Biochemist: The target is the hydrogenase maturation factor HypA from unclassified Candidatus Omnitrophota: MHELSIAKTLFEEARQMAFKLRIDRISRIKIKMGVASGIDIDMLKHSLIDHMFPESIAEDAQIEITLEPLIAKCKQCGNEITQVGISGGCPKCSSRELDIISGIKVVIEDVE

The starting nanobody is: EVQLVESGGGLVQAGGSLRLSCVASGIIFRNNTLAWYRQPPGNERDWVATIIQGYTVYADSVKGRFTVSRDNAKNTLYLQMNSLEPEDTATYYCWDLNNNIWGQGTLVTVSS

In silico complex, binder last:
């Protein structure tokens, strides 16, 4: 269920990107997926291939998935934080003002 | 009760190889996001690699030298480390992002 809804959104993004690029038939869809997105990759691919691609401009498209690691950045000192799952706060300055800069989204990176 | 136990650390000469294991009890890894981190002496814990199902992503410092894999039947995460250098000296930890559980670590010492 959740993966089907995400697949619909990603597919529409891919279609709009193809339209802007004047692509009549999509041969490849490149997806960037955050490691903390909570998405089941096999279910997402199933939803795209079996429910979105048939009889569309992406019917024969290949899916490429690239993972993005989980990274935060301290708003106070700028320190890049890779141990997000340990105690909350910046290890350098103890600030709790953190931005997640990578690892939680799933987006279309490119279409061909 | 969920526990992660790392093993396989030790003393190795530069240029050598080690294989680390992380065995889980009380959880099933199947669809979990699993990662390796390392903490060099006197430094912060750094991200090394992440695996979801069959997809991987590596820190730039270890690309081409380290390989993460998993054996779902044995509920075990592996880190194969090749071409080791003294700067790889660290305590290595496994992390299950889904449960936010860390192991206690295994020490790797690389001598020159």
């Amino acid at each position: 269920m959740h993966e089907l809804s995400i697949a619909k959104t990603l597919f529409e993004e891919a279609r709009q990107m193809a339209f802007k690029l004047r692509i009549d038939r999509i041969s490849r869809i490149k997806i960037k997926m955050g490691v903390a997105s909570g998405i089941d990759i096999d279910m997402l691919k199933h939803s795209l291939i079996d429910h979105m691609f048939p009889e569309s401009i992406a019917e024969d498209a290949q899916i490429e998935i690239t993972l993005e690691p989980l990274i935060a950045k301290c708003k106070q000192c700028g320190n890049e934080i890779t141990q997000v799952g340990i105690s909350g706060g910046c290890p350098k300055c103890s600030s709790r003002e953190l931005d997640i800069i990578s690892g939680i989204k799933v987006v279309i990176e490119d279409v061909e | 009760e969920v526990q992660l136990v790392e093993s396989g650390g030790g003393l190795v000469q530069a240029g050598g190889s080690l294989r680390l294991s992380c065995v889980a009890s009380g959880i099933i890894f199947r669809n979990n996001t699993l990662a390796w981190y390392r903490q060099p002496p006197g430094n912060e814990r750094d991200w090394v690699a992440t695996i979801i199902q069959g997809y991987t992503v590596y820190a730039d410092s270890v690309k081409g030298r380290f390989t993460v894999s998993r054996d779902n039947a044995k509920n075990t995460l592996y880190l194969q480390m090749n071409s080791l250098e003294p700067e790889d000296t660290a305590t290595y930890y496994c992390w299950d992002l889904n449960n936010n559980i860390w192991g206690q670590g295994t020490l790797v010492t690389v001598s020159s």

Numbering is sequential along each chain, with no antibody scheme. How does the nanobody sit?

Structural biologist: Every structure and binding change here is a computational prediction, not a measurement. The nanobody's CDR2 lies against target Val35, Ile41, Ile65 and Leu67, with Gln53 and Tyr55 adding hydrogen bonds. Thr33 in CDR1 also meets target Val35, while Trp95 and Leu97 in CDR3 touch target Gly85 and Ala36. Framework residues reach the target's loops at Pro69 and from Thr82 to Pro91.

Biochemist: What happens when the nanobody's Asn31 goes to Met and Ile52 to Leu?

Structural biologist: The design ranks better and becomes the incumbent, the base for further swaps. Asn31 only grazed target Asp40, but the longer Met rests against it, and the nanobody's Arg30 gains a salt bridge there. Leu52 gives up target Val35 while keeping Ile41 and Leu67. The gain may come from engaging Asp40, though neither swap is isolated.

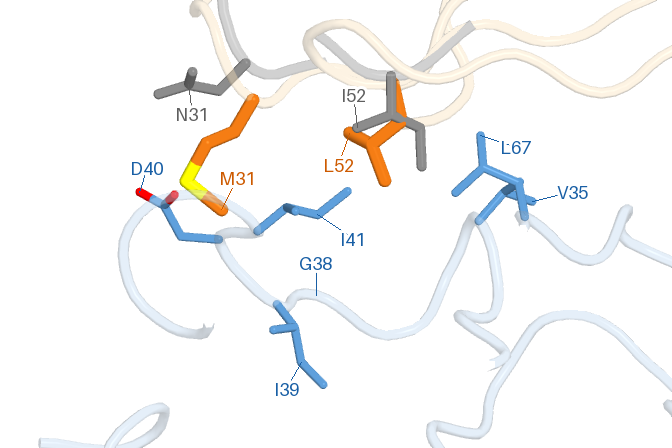
Ile52 to Leu and Asn31 to Met, old side chains gray and new ones orange, with target Val35, Asp40, Ile41 and Leu67 in blue. Throughout, dashed lines are the polar contacts of just the one model drawn; some don't hold up in repeat predictions, and the text doesn't count them.

Biochemist: And Leu52 to Phe with Tyr55 to Phe?

Structural biologist: It scores far below the incumbent, with no reliable placement. Phe55 lacks the hydroxyl Tyr55 offered target Lys45, and Phe52 adds bulk beside target Ile41 and Leu67. Either could matter.

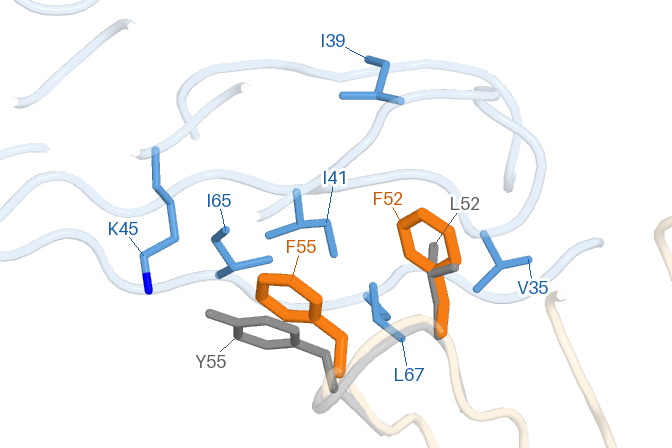
Both Phe swaps, overlaid on the earlier pose, with target Ile41, Lys45 and Leu67.

Biochemist: Thr33 to Val, plus Asn100 to Lys in CDR3?

Structural biologist: The predicted effect is positive, and both swaps enter the incumbent. Thr33 hydrogen-bonded to the backbone of target Val35; the similarly shaped Val makes nonpolar contact with that residue instead. Framework Tyr37 picks up target Val84. Asn100 skimmed target Gly85 and Lys100 has no lasting partner, so Val33 seems the likelier contributor, without proof.

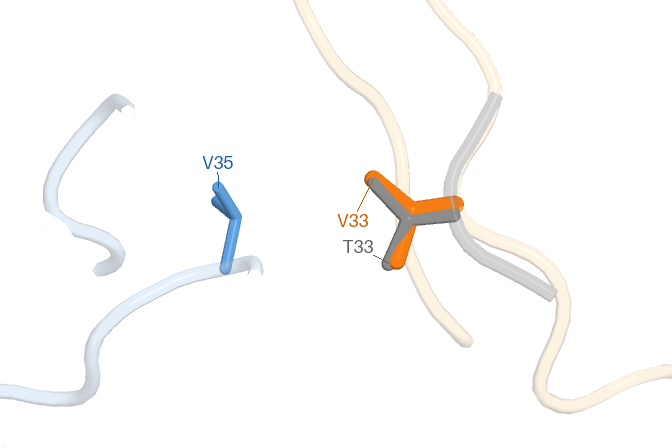
Thr33 to Val beside target Val35.

Biochemist: How about Leu52 to Ile and Leu97 to Gln?

Structural biologist: It ranks far worse, and its position is uncertain. Ile52 was accommodated in the starting design, which casts suspicion on polar Gln replacing the Leu against target Ala36.

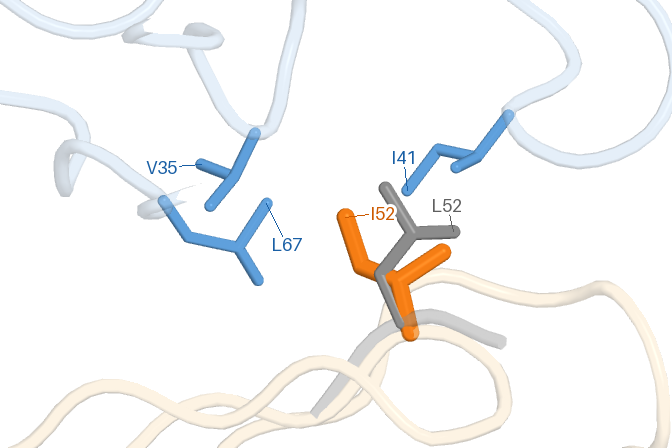
Leu52 to Ile, overlaid on the earlier pose, with target Val35, Ile41 and Leu67.

Biochemist: Trp95 to Lys with Leu97 to Tyr?

Structural biologist: That is expected to hurt. Trp95 lay against target Val84, whereas charged Lys finds no stable contact. Tyr97 leaves target Ala36 and only brushes Thr82. Met31 gains target Ile39, but Tyr37, Leu52 and Gln53 all shed packing, suggesting the disturbance spreads beyond CDR3.

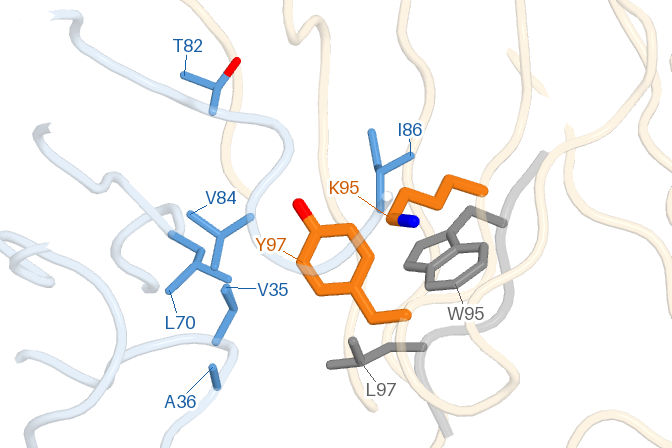
Trp95 to Lys and Leu97 to Tyr near target Ala36, Thr82 and Val84.

Biochemist: What about Thr50 to Val and Leu97 to Met?

Structural biologist: The predicted effect is strongly negative, with no dependable binding arrangement. Thr50 touched target Val35 and Leu97 touched target Ala36. Both swaps are chemically mild, and the contacts don't explain the drop.

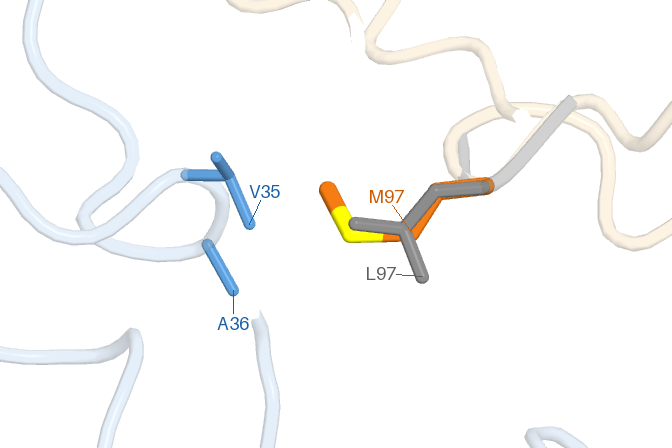
Leu97 to Met, overlaid on the earlier pose, with target Val35 and Ala36.

Biochemist: Val33 to Met and Leu52 to Pro?

Structural biologist: This is expected to be a much weaker binder, and it cannot be docked convincingly. Pro may distort CDR2 and forfeit Leu's reach to target Ile41 and Leu67, while Met needs more room beside target Val35.

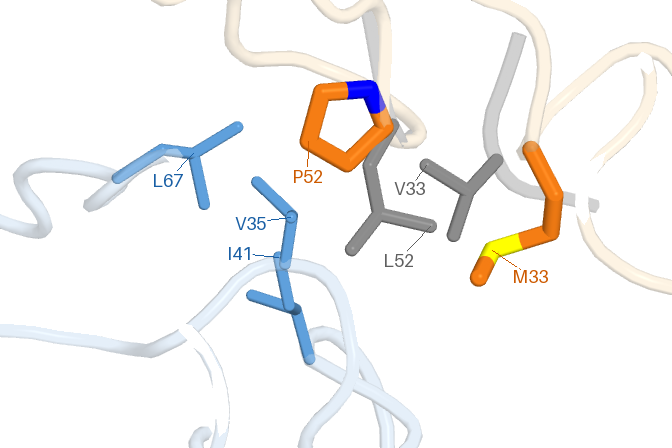
Val33 to Met and Leu52 to Pro, overlaid on the earlier pose, with target Val35, Ile41 and Leu67.

Biochemist: And Val33 to Tyr with Leu52 to Pro?

Structural biologist: It also ranks far worse, without a clear placement. The shared Pro is a suspect, but both steps also enlarge the side chain facing target Val35.

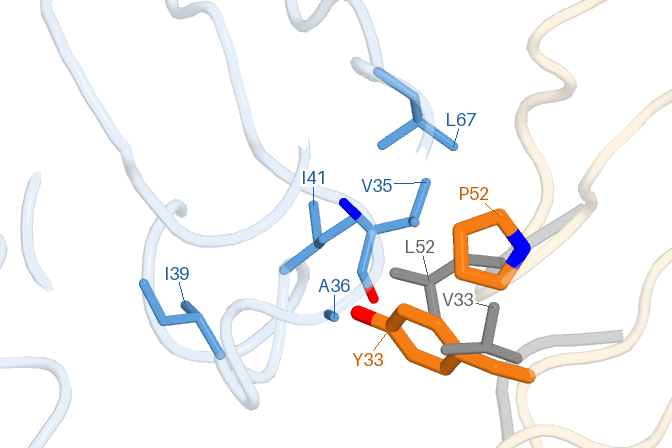
Val33 to Tyr and Leu52 to Pro, overlaid on the earlier pose, with target Val35, Ile41 and Leu67.

Biochemist: What do Thr56 to Met and Trp95 to Leu do?

Structural biologist: The predicted effect is about neutral, so the incumbent stays. Either side chain at 56 just grazes target Leu67. Leu95 and Tyr37 lose target Val84, and Leu97 loses target Ala36, while framework Trp102 gains target Ile86. That may compensate, but those lost contacts don't look indispensable.

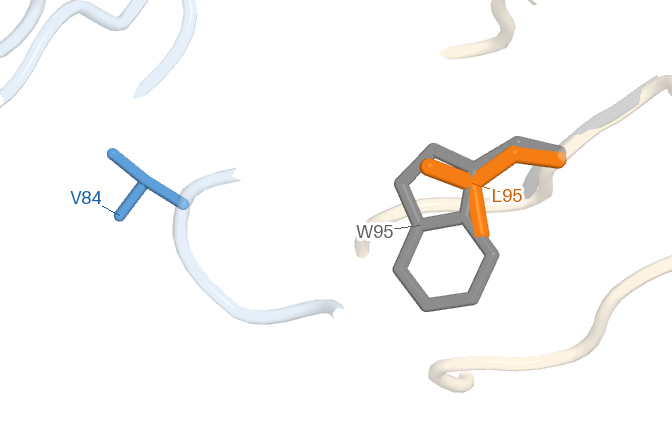
Trp95 to Leu beside target Val84.

Biochemist: Suppose Met31 goes to Asn and Val33 to Thr?

Structural biologist: That scores below the incumbent. Asn31 makes only glancing contact with target Asp40, and Thr33 recovers its bond to the backbone of target Val35. Gln53 gains a hydrogen bond to target Asp42, but Arg30 loses the salt bridge it has there in the incumbent. With Leu52 and Lys100 retained, this step supports Met31 and Val33 as a pair.

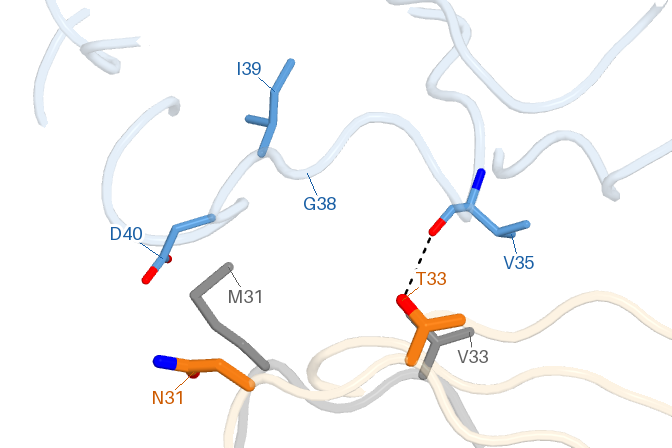
Met31 to Asn and Val33 to Thr near target Val35 and Asp40.

Biochemist: Met31 to Asn alongside Leu52 to Phe?

Structural biologist: It is expected to hurt badly, and no trustworthy complex emerges. Presumably the shorter Asn loosens contact with target Asp40 while Phe alters the fit at target Ile41 and Leu67.

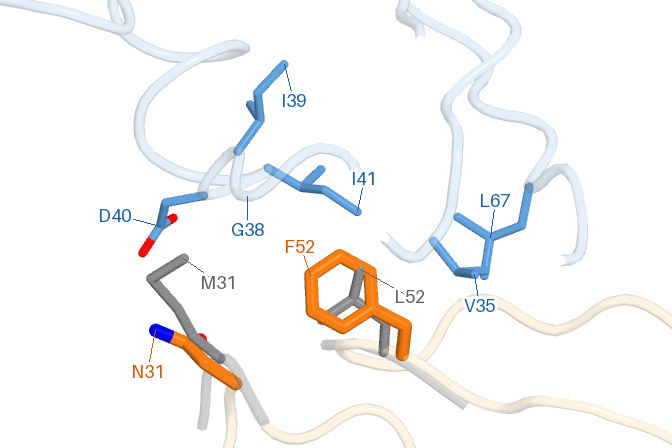
Met31 to Asn and Leu52 to Phe near target Asp40, Ile41 and Leu67.

Biochemist: And Val33 to Ile with Leu52 to Phe?

Structural biologist: It ranks worse. Both side chains touch more: Ile33 adds target Ala36, and Phe52 adds target Val35. However, Gln53 trades its hydrogen bond to target Asp40 for packing there and a bond to the target's Ile39 backbone, while Trp95 and Leu97 lose target Val84 and Ala36. So Phe can fit, but the added bulk seems to shift its neighbours.

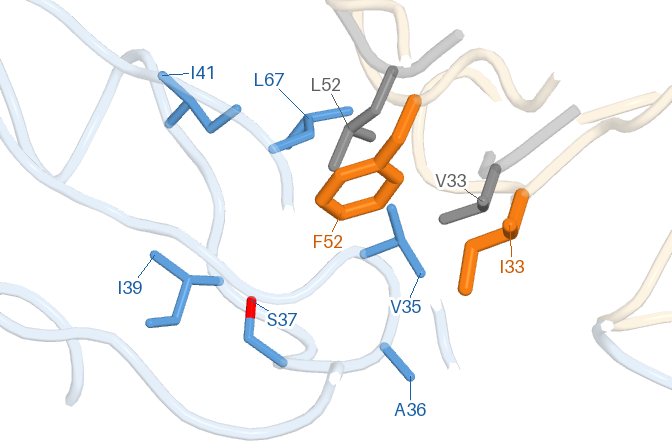
Val33 to Ile and Leu52 to Phe near target Val35, Ala36, Ile41 and Leu67.

Biochemist: Tyr55 to Phe with Thr56 to Glu?

Structural biologist: The design scores far below the incumbent, its orientation unresolved. Thr56 had little contact, so I suspect the missing hydroxyl for target Lys45, although a new charge near target Leu67 could contribute.

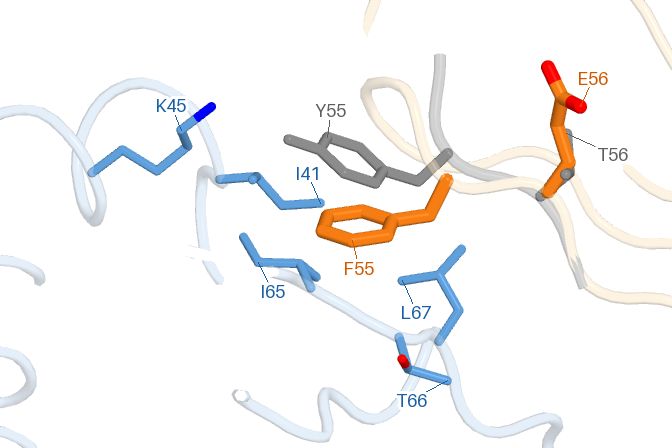
Tyr55 to Phe and Thr56 to Glu, overlaid on the earlier pose, with target Lys45 and Leu67.

Biochemist: What if Met31 and Tyr55 both go to Leu?

Structural biologist: A much weaker binder is expected. Leu31 still meets target Asp40, and Leu55 keeps target Ile41, Ile65 and Leu67, but cannot hydrogen-bond to Lys45. Leu52 also loses target Ile41, and Gln53 moves its bond from target Asp40 to the Ile39 backbone. Nonpolar contact alone appears insufficient at 55.

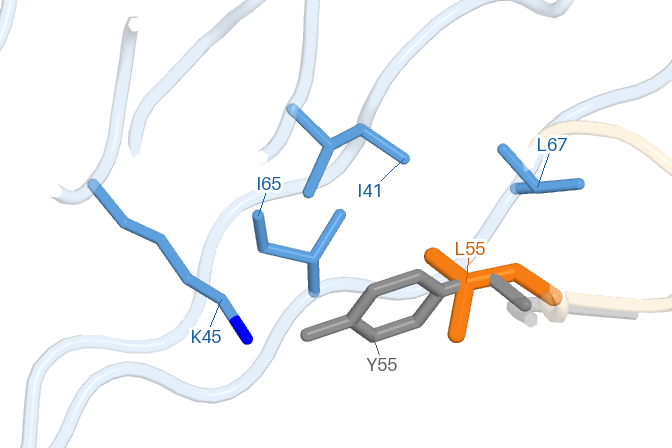
Tyr55 to Leu among target Ile41, Lys45, Ile65 and Leu67.

Biochemist: Arg30 to Trp and Leu52 to Ile?

Structural biologist: The predicted effect is sharply negative, with no credible docking. Trp cannot replace Arg's salt bridges to target Asp40 and Asp42. That seems the larger change, though Ile52 is not cleared.

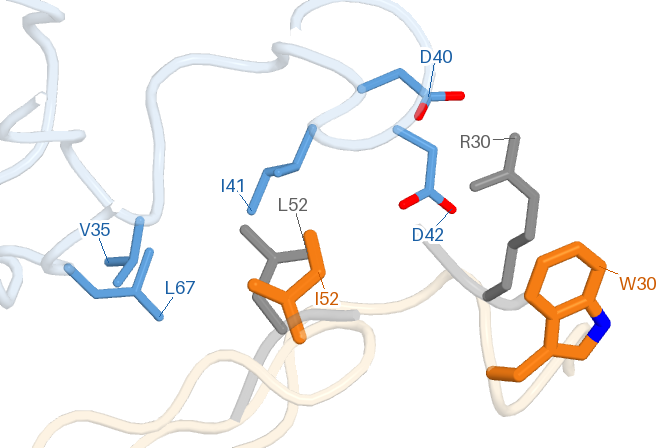
Arg30 to Trp and Leu52 to Ile, overlaid on the earlier pose, with target Asp40, Ile41 and Asp42.

Biochemist: How do Arg30 to Asn and Val33 to Trp fare?

Structural biologist: They rank far worse, leaving the placement in doubt. Asn removes the positive charge facing target Asp40 and Asp42, and Trp may crowd target Val35.

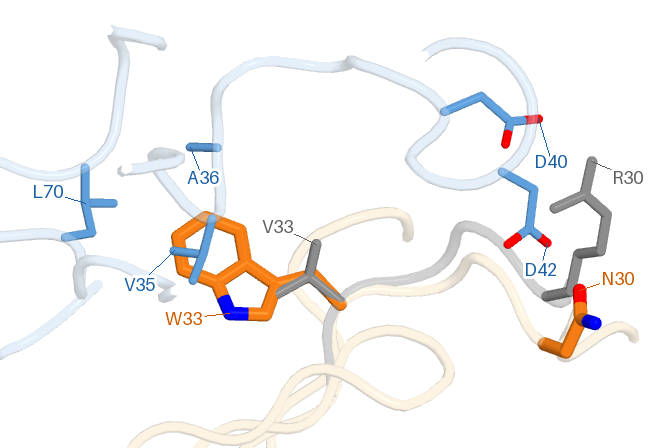
Arg30 to Asn and Val33 to Trp, overlaid on the earlier pose, with target Val35, Asp40 and Asp42.

Biochemist: Thr50 to Ser with Leu97 to Phe?

Structural biologist: Expect a weaker binder. Lacking Thr's methyl, Ser50 scarcely reaches target Val35. Phe97 moves from target Ala36 to Leu70, and Val57 gains target Pro69, but these additions apparently don't make up the loss.

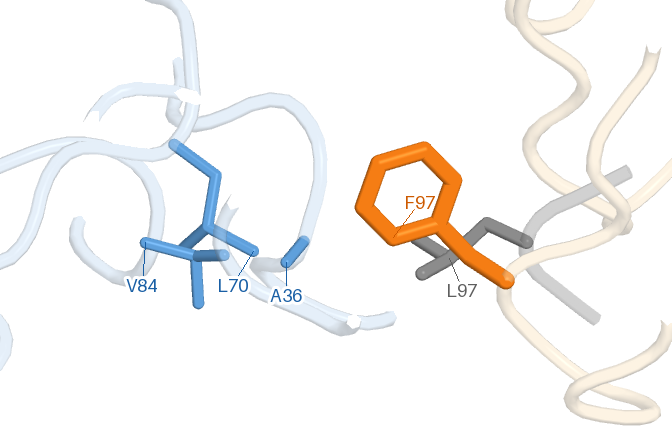
Leu97 to Phe near target Ala36, Leu70 and Val84.

Biochemist: Leu52 to Tyr and Leu97 to Asp?

Structural biologist: That scores far below the incumbent. Tyr52 keeps target Ile41 and Leu67 and bonds to the Ile39 backbone, as does Gln53, which releases target Asp40. Asp97 leaves target Ala36 and just skims Val84, which Tyr37 loses. A charge in these nonpolar surroundings may outweigh the new bonds, though Tyr's bulk could also cost.

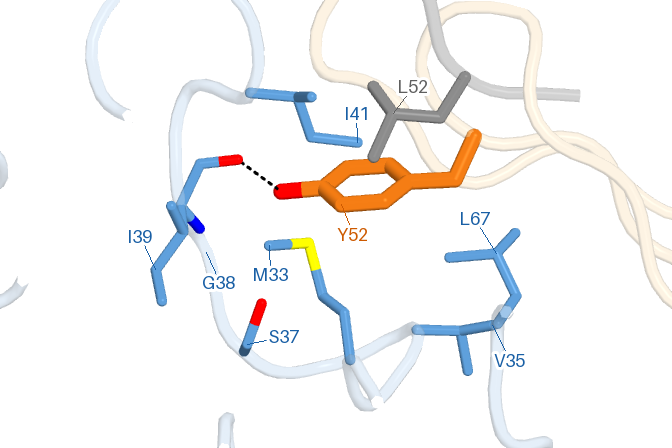
Leu52 to Tyr near target Ile39, Ile41 and Leu67.

Biochemist: And Arg30 to Gln with Tyr55 to Ile?

Structural biologist: It is expected to hurt greatly. Neutral Gln30 has no consistent partner where Arg paired with target Asp40 and Asp42. Ile55 preserves the nonpolar contacts but drops the bond to target Lys45. Either polar loss could be responsible.

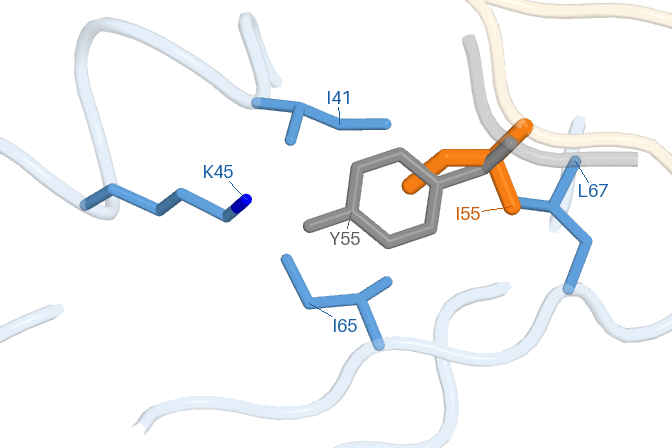
Tyr55 to Ile among target Ile41, Lys45, Ile65 and Leu67.

Biochemist: Which design comes out on top?

Structural biologist: The incumbent with Met31, Val33, Leu52 and Lys100. It ranks far better than the start, with moderate confidence in its predicted interface.

Its sequence is: EVQLVESGGGLVQAGGSLRLSCVASGIIFRMNVLAWYRQPPGNERDWVATILQGYTVYADSVKGRFTVSRDNAKNTLYLQMNSLEPEDTATYYCWDLNNKIWGQGTLVTVSS

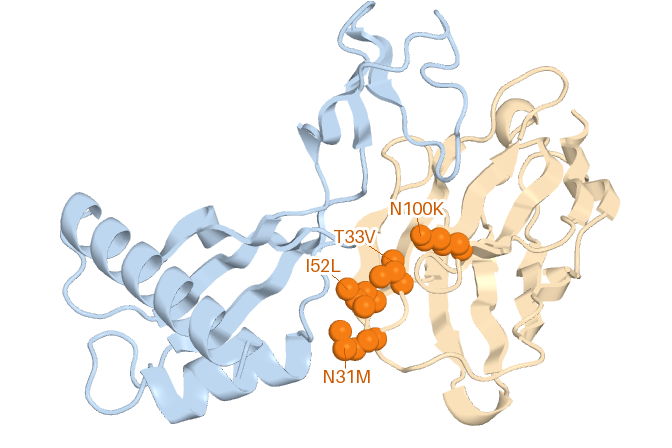
The final complex, target pale blue and nanobody pale orange, with side chains changed from the start as orange spheres.

Biochemist: What does this target want from a binder?

Structural biologist: The predictions favor compact nonpolar packing bordered by polar contacts, though paired swaps leave individual roles inferred. On the binder, that means Val33 and Thr50 against target Val35, Leu52 against target Ile41 and Leu67, and Leu97 near target Ala36. Tyr55 both covers the nonpolar patch and bonds to target Lys45. Positively charged Arg30 pairs with target Asp40 and Asp42, with Met31 and Gln53 also engaging Asp40. Positions 56 and 95 look more forgiving, at least of nonpolar replacements. The predictions argue against removing Arg30's charge or Tyr55's hydroxyl, adding bulk at 33 or 52, putting Pro at 52, and placing polar or charged side chains at 97.